Mutations in a minibinder designed against Synechocystis sll1783

The starting design was an 81-residue minibinder, modelled with its fourth strand paired to a strand near the C terminus of sll1783, an uncharacterized protein from Synechocystis sp. All structures and effects on binding were computed predictions, not measurements.

Target sequence: MRADFFLSDNRAALLKRGLTIILSFLVFTSIFLLPSPSLAEDVKGADDPIVVAGNIKVKPDKKEEFIALSQTFIEPSRSEPGCISYSFYEDETEDNSFLFFEVWRNRAALDYHFQTPYFHEFVEKSPDLLAKPAEIKIYKIAETQTL

Starting design: GQERYDALIEFLENLEFEYDGYTVEVNMVVPGEDESAPIAVLVVDDDEPGIETLFIPKISLDDSATEESTVEEIIETTLGN

Modelled complex:
């Protein structure tokens, strides 16, 4: 089973992961060309906004503990240089349901956030508080309009 | 010991398989004080460009399971709930 998975999915995964294949081609071509500006991007690089929507269902008897845990990292997250906004909402129509709604300057900013000790604490502690695994959607923004 | 745990972490960091239309890979491992360390899984949705889904399942590995043959099954069961 795993061998068949490797053969067919390695090609698709390499295309999806793109970086390994692109790095191989960039090494061959960049000998003759200047490095691409996109390889130099960081948290303070080009704006390429990312929206994160974390959908959370908490165990009925763990709601207060989850809120207390979540409150410890709201302000630290908002203070990150790549954080545009970071909000924590409770769904008033469905008990024990929460939404984290986050806007990050670019993917590097989100990757920086994922490496913080308070995000790691959330990863470690939240599974025991949740009714099901957190479902975190990461959206690359094509267009933003203010109405 | 520590050498076995480090080898397991490295294996998990390179794990990749498909489940229900997702490409499942381990994005990070958060070691706990015991072998029940939580694992964050980055799931890339191949059918919806510009959207990635991350799940944070808790993976517990005990003495009765082979790390390699059961990790994919544990993740699939966790995502199916």
């Amino acid at each position: 089973m795993r061998a068949d998975f490797f053969l067919s999915d390695n090609r698709a995964a390499l295309l999806k992961r793109g970086l390994t294949i692109i790095l191989s081609f960039l090494v061959f071509t960049s000998i003759f060309l200047l490095p691409s500006p996109s390889l130099a991007e960081d948290v303070k690089g080009a704006d390429d906004p990312i929206v994160v929507a974390g959908n959370i269902k908490v165990k009925p008897d763990k709601k207060e503990e989850f809120i207390a845990l979540s409150q410890t990292f709201i302000e630290p997250s908002r203070s990150e240089p790549g954080c545009i906004s970071y909000s924590f909402y409770e769904d008033e129509t469905e008990d024990n349901s929460f939404l984290f709604f986050e806007v990050w300057r670019n993917r590097a900013a989100l990757d920086y956030h994922f490496q913080t000790p308070y995000f790691h604490e959330f990863v470690e502690k939240s599974p025991d508080l949740l009714a099901k695994p957190a479902e975190i959607k990461i959206y690359k923004i094509a267009e933003t309009q203010t109405l | 010991g520590q050498e076995r745990y480090d080898a397991l972490i490295e294996f998990l960091e390179n794990l990749e398989f498909e489940y229900d239309g997702y490409t499942v890979e381990v994005n990070m491992v958060v070691p706990g004080e015991d072998e029940s360390a939580p694992i964050a899984v980055l799931v890339v949705d191949d059918d919806e460009p510009g959207i990635e889904t991350l799940f944070i399942p808790k993976i517990s590995l005990d003495d009765s399971a082979t790390e390699e043959s059961t990790v994919e099954e544990i993740i699939e069961t966790t995502l199916g709930n």

Residues numbered above 81 belong to the target, and the others to the binder unless stated otherwise. Binder Gly50, Glu52 and Leu54 made backbone hydrogen bonds to target Lys140, Ile138 and Ile136, respectively. Met28, Val30, Leu54 and Ile56 covered a hydrophobic patch comprising Phe114, Phe119, Phe122, Val123 and Ile136. Salt bridges joined Glu52 to Arg107 and Lys58 to Asp128. Each design was made from, and compared with, the best one so far, called the template.

1. E18Y+M28V ranked far worse. Glu18 had only grazed target Phe5, whereas Met28 had rested on Phe114 and Phe119. Valine may have been too short to reach those rings, but the complex could not be modelled reliably, and neither mutation was tested alone.

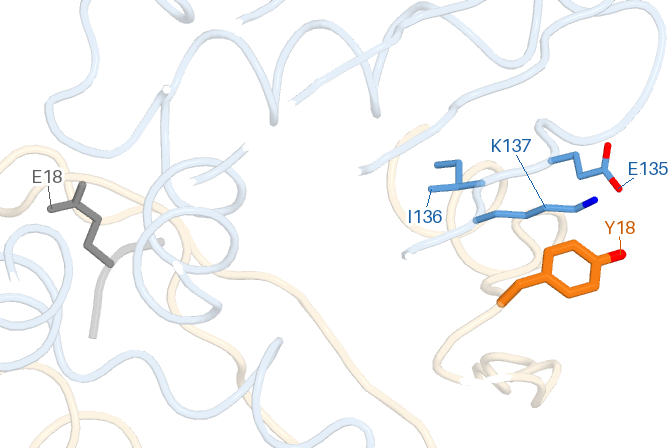
E18Y beside target Glu135, Ile136 and Lys137, with the old side chain gray, the new one orange and target residues blue. The close-ups each come from a single predicted structure, whose polar contacts are dashed; the text follows the consensus of the predictions, so the two can differ.

2. With V30N+E52V+T78W, predicted affinity fell sharply. Val30 had touched Val123, and Thr78 had touched Pro133. No dependable pose remained, possibly because valine could not replace the salt bridge from Glu52 to Arg107.

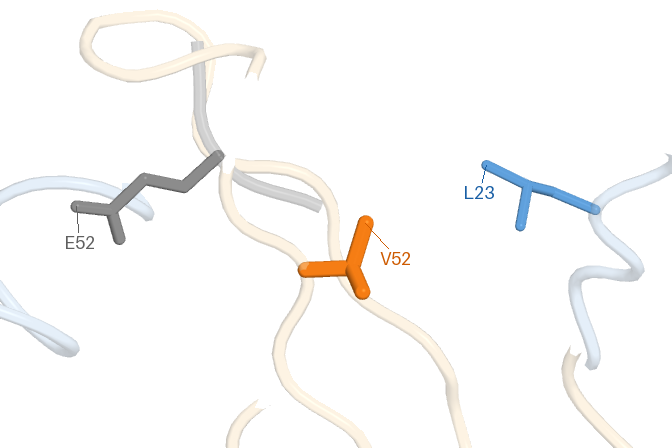
E52V near target Leu23.

3. F55W+P57F ranked better and became the template. Trp55 kept the contact with Glu135, while Phe57 reached Pro133 from a position that had made no steady contact. Ile56 also gained Ala134. Aromatic rings pack well against proline, so the pair plausibly extended the interface along strand 4.

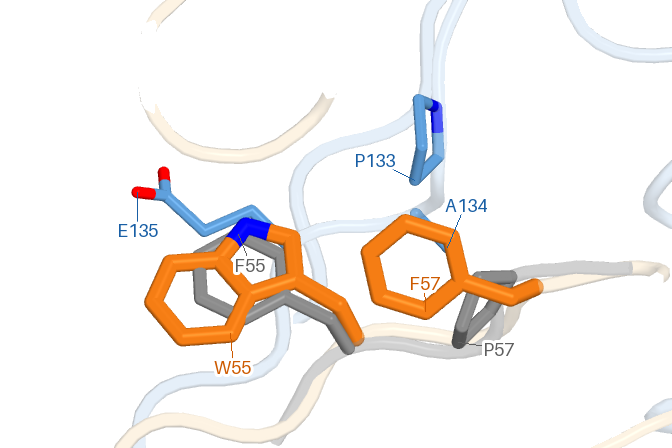
F55W+P57F with target Pro133, Ala134 and Glu135.

4. V30I+A40T+L54Y probably ranked worse. The binder shifted, yet Ile30 and Thr40 still met Val123, and Ile30 added Glu124. Tyr54 retained leucine's packing against Phe114 and Ile138 and its backbone bond. These contacts offered no clear explanation, although new hydroxyl groups may have suited the nonpolar patch poorly.

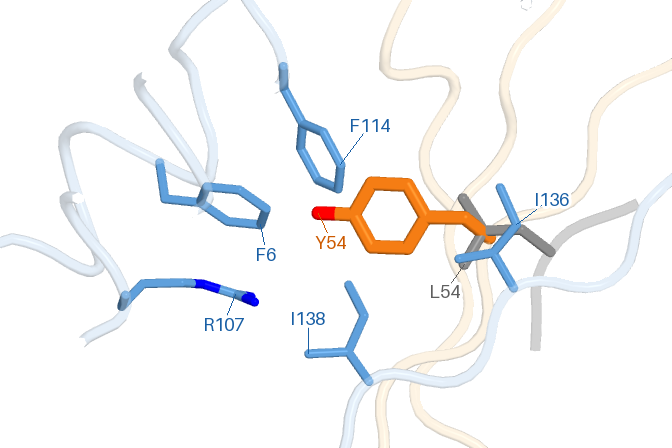
L54Y among target Arg107, Phe114, Ile136 and Ile138.

5. V30T+I56N+K58Y brought a large fall in predicted affinity. Asn56 exchanged isoleucine's broad packing, including Phe122, Val123 and Ile136, for a hydrogen bond to Ser126. Tyr58 lay against Ser126 and Pro127 without the Asp128 salt bridge, and Thr30 left Val123 to bond with His120. The new polar bonds likely could not repay the lost hydrophobic burial and charge pairing.

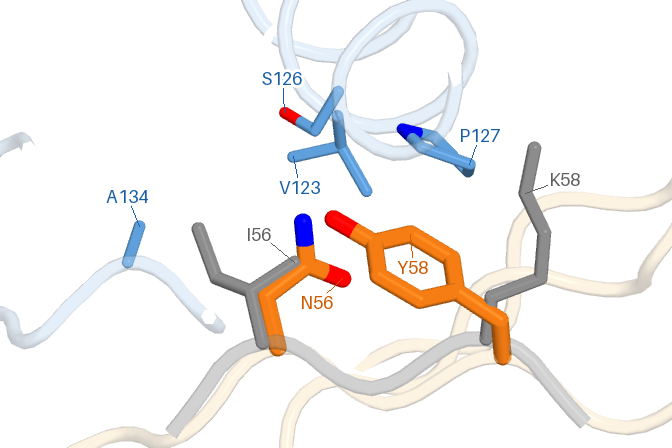
I56N+K58Y with target Val123, Ser126, Pro127 and Ala134.

6. With M28L+V30T+G50V, predicted affinity rose, and all three mutations were carried forward. Val50 packed against Lys137 and Tyr139 in place of glycine's backbone bond to Lys140. In the shifted pose, Ile51 bonded to the Ile138 backbone, Pro49 met Tyr139 and Val29 met Val123. These gains may have outweighed the loss of steady contacts at positions 28 and 30.

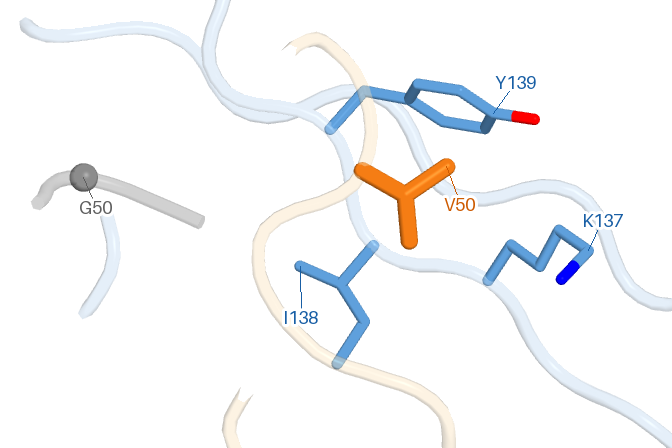
G50V beside target Lys137, Ile138 and Tyr139.

7. E13K+I51Y ranked much worse. Ile51 had contacted Ile138 and Lys140; Tyr51 lost the backbone bond and took over Lys137 and Tyr139 from Val50, suggesting that the larger ring disturbed strand pairing. In helix 1, previously free position 13 only brushed target Ile21 and Phe25.

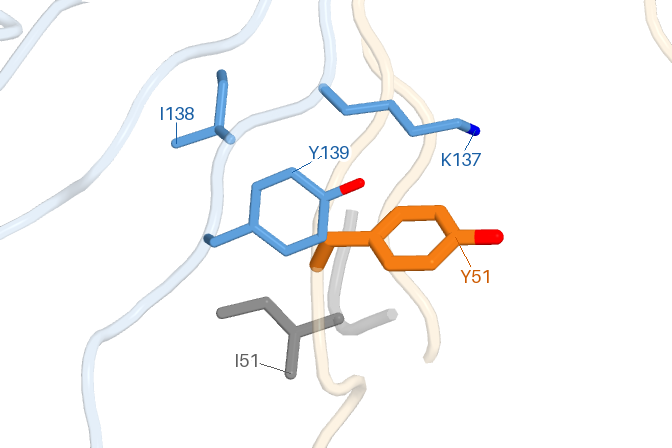
I51Y beside target Lys137, Ile138 and Tyr139.

8. F57I+T77M+N81H probably lowered predicted affinity. Phe57 and Thr77 had both leaned on Pro133; Ile57 still did, but Met77 scarcely reached it, and position 81 stayed free. Poorer packing around the proline may have contributed, as may the shift that separated Lys58 from Pro127.

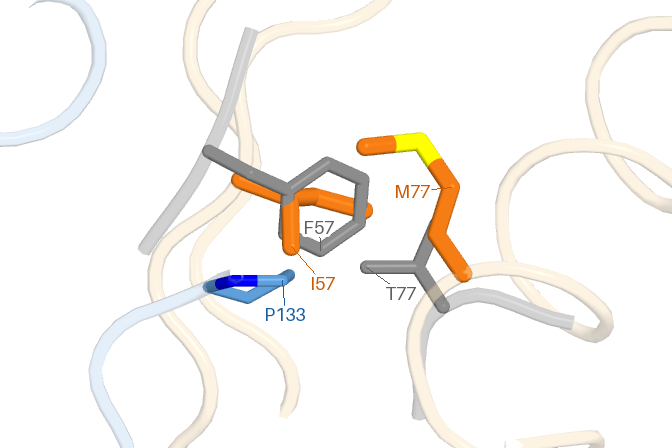
F57I+T77M around target Pro133.

9. L28D+P49D+V50D ranked far below the template. The loop at positions 49 and 50 gave up its packing against Tyr139 and Lys137, with Asp50 bonding to the Lys140 backbone instead. Asp28 just grazed His120. Three added carboxylates near largely nonpolar surfaces may have been costly to desolvate.

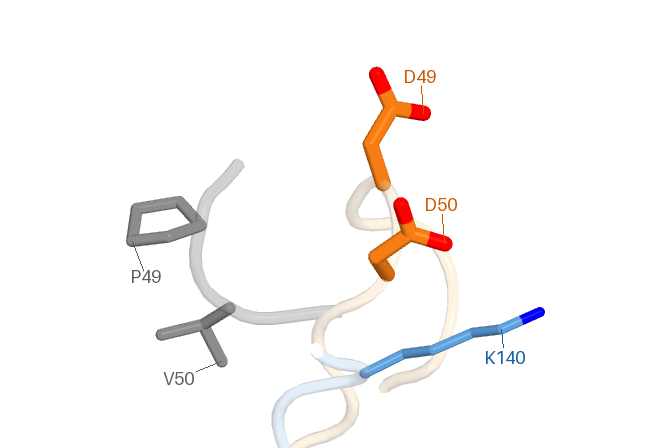
P49D+V50D near target Lys140.

10. For T30K+V50I, predicted affinity fell steeply. Thr30 had lacked a steady partner, and Val50 had lain against Lys137 and Tyr139. The new binder could not be placed with confidence, so contacts did not distinguish the effect of added charge from that of added bulk.

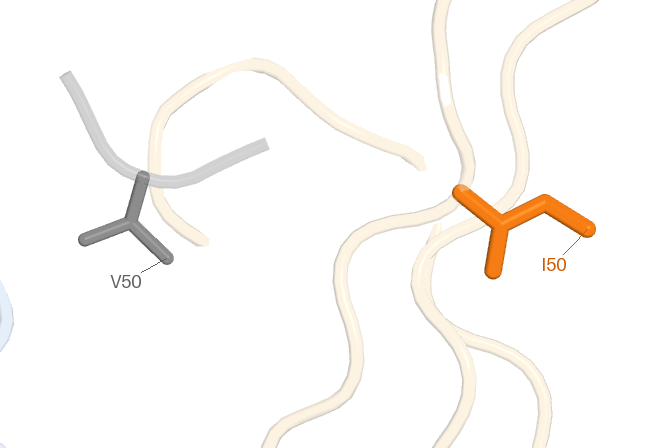
V50I, with no target residue near enough to draw.

11. R4E+P38S ranked worse, though with some doubt. Pro38 in strand 3 had touched Glu124; Ser38 contacted both Val123 and Glu124 and hydrogen-bonded to their backbone. Position 4 stayed outside the interface. The pose shifted, bringing Leu28 onto the target but parting Pro49 from Tyr139, and this mixed exchange left the cause unclear.

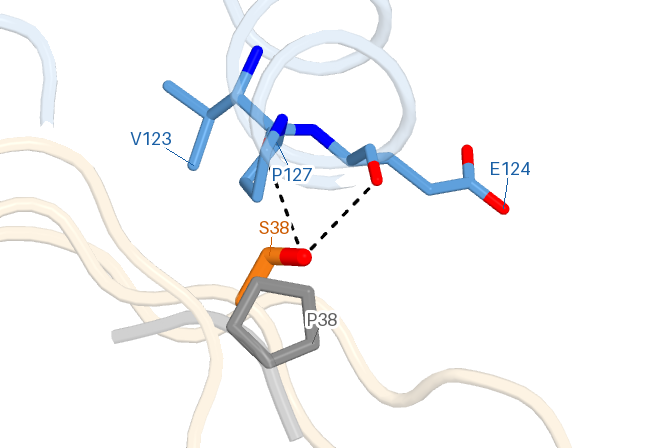
P38S with target Val123, Glu124 and Pro127.

12. D34N+V50G+W55F ranked far worse. It removed the valine side chain from Lys137 and Tyr139 and shrank the ring against Glu135, while Asp34 had made no steady contact. No reliable pose emerged. Since the starting design also had Gly50 and Phe55, their effect may have depended on the surrounding sequence.

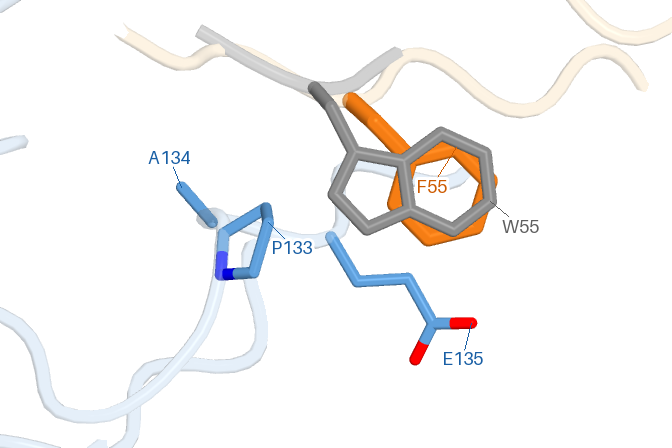
W55F with target Pro133, Ala134 and Glu135.

13. E16F+P31W+P49D greatly reduced predicted affinity. Of the replaced residues, only Pro49 had steadily touched the target, at Tyr139. Losing two prolines could have loosened the binder's backbone, but the new complex was too uncertain to interpret.

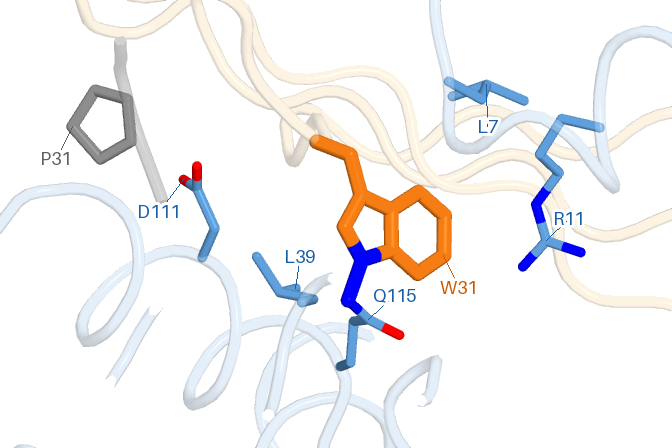
P31W near target Leu7, Arg11, Leu39, Asp111 and Gln115.

14. P38S+S60D+T70I ranked better and replaced the template. Ser38 added packing against Val123 and a hydrogen bond to the Glu124 backbone. As the binder moved, Leu28 met His120 and Val123, and Val50 traded Lys137 for a backbone bond to Lys140. Positions 60 and 70 had no steady contacts before or after. Given design 11, serine alone could not be credited.

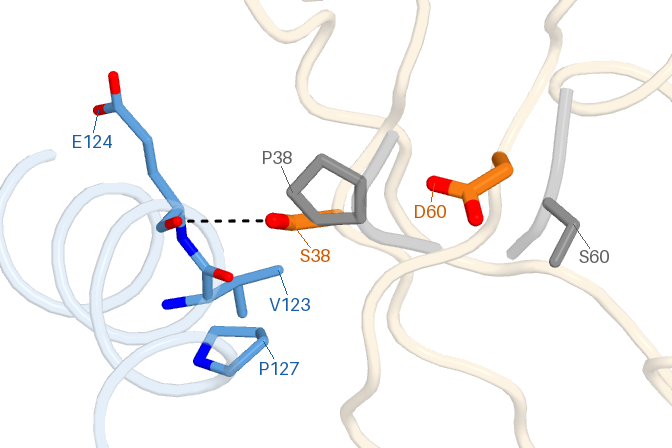
P38S+S60D with target Val123, Glu124 and Pro127.

15. L28Q+V50D+T53H left predicted affinity about unchanged. Gln28 lost Val123 but reached Phe119 and bonded to the Phe114 backbone. His53 moved threonine's hydrogen bond from Lys137 to Glu135, and Asp50 kept the Lys140 backbone bond. These exchanges apparently balanced, and aspartate at position 50 seemed tolerable in this setting. The template was retained.

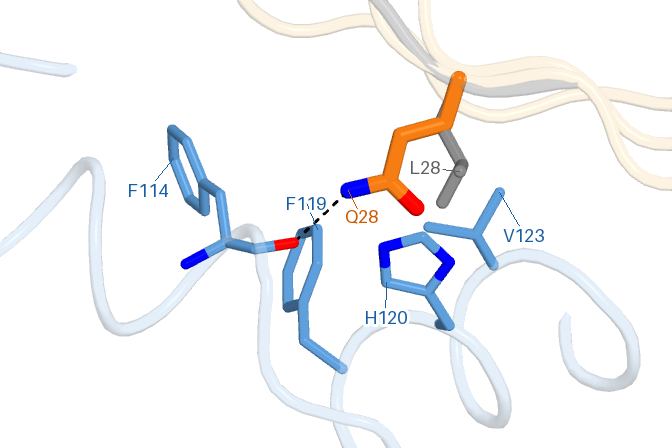
L28Q among target Phe114, Phe119, His120 and Val123.

16. V50W+E52W+F57V ranked worse. Both tryptophans preserved their backbone bonds, but Trp52 exchanged the Arg107 salt bridge for packing against target Ile50, Ile138 and Lys140. Val57 only skimmed Pro127 and Pro133. The added bulk seemingly did not compensate for losing the charge pair and the ring on Pro133.

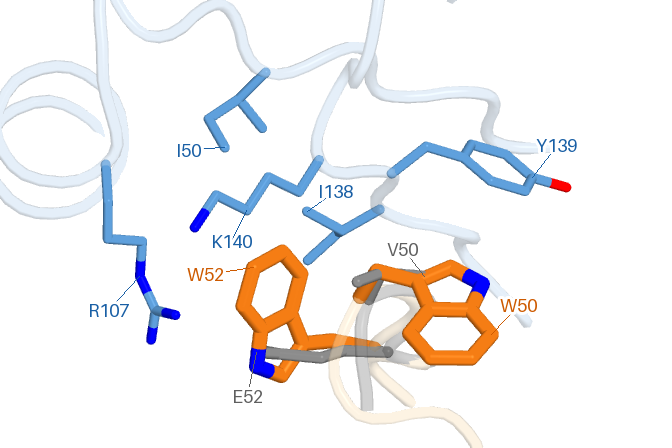
V50W+E52W with target Ile50, Arg107, Ile138, Tyr139 and Lys140.

17. G1D+S38F+I51V ranked about level with the template and was not kept. Phe38 lost serine's hydrogen bond but extended its packing to Pro127, perhaps an even trade, while Ile56 left Pro127 and Ala40 left Val123. Val51 maintained the Tyr139 contact, and position 1 remained free.

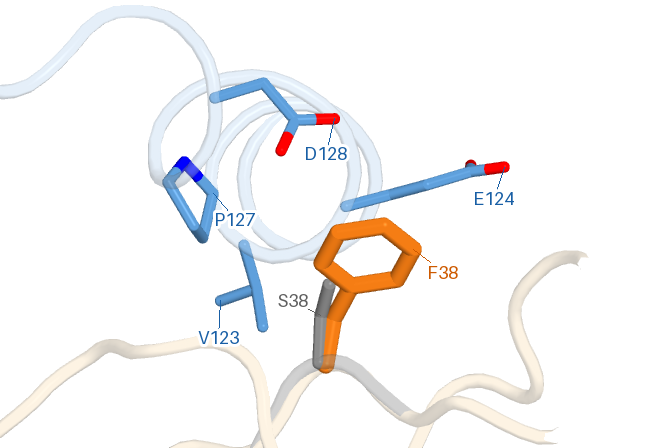
S38F with target Val123, Glu124, Pro127 and Asp128.

Design 14 was the best overall and ranked far better than the start, with a confidently predicted interface. It carried M28L+V30T+P38S+G50V+F55W+P57F+S60D+T70I.

Final design: GQERYDALIEFLENLEFEYDGYTVEVNLVTPGEDESASIAVLVVDDDEPVIETLWIFKIDLDDSATEESIVEEIIETTLGN

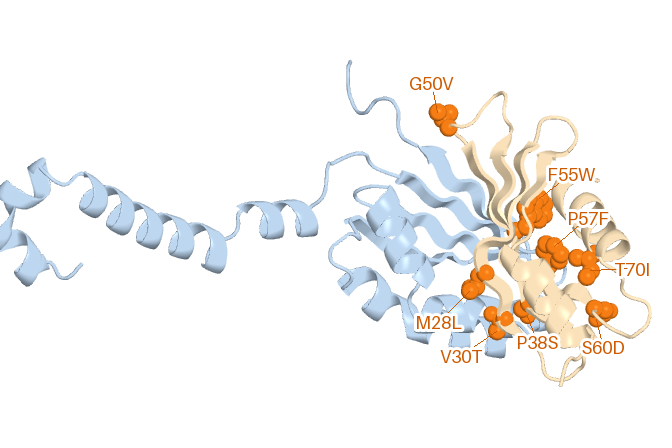
The final complex, with the target pale blue, the binder pale orange and side chains that differ from the start as orange spheres.

The predictions favored a binder strand paired with the target backbone from Ala134 to Lys140 through positions 50, 52, 54 and 56. Side-chain preferences remained inferences, because mutations always came in groups. The favored strand placed aliphatic Leu54 and Ile56 on the hydrophobic patch, aromatic Trp55 and Phe57 by Glu135 and Pro133, and modest aliphatic residues at 50 and 51. An acid at 52 faced Arg107, and a base at 58 faced Asp128. Positions 28 and 38 covered the helix around Val123 and accepted several uncharged side chains. Changes to avoid, as judged from the lower-ranked designs, were polar groups at 54 or 56, loss of either salt bridge, smaller side chains at 57, tyrosine at 51 and aspartate in place of Pro49.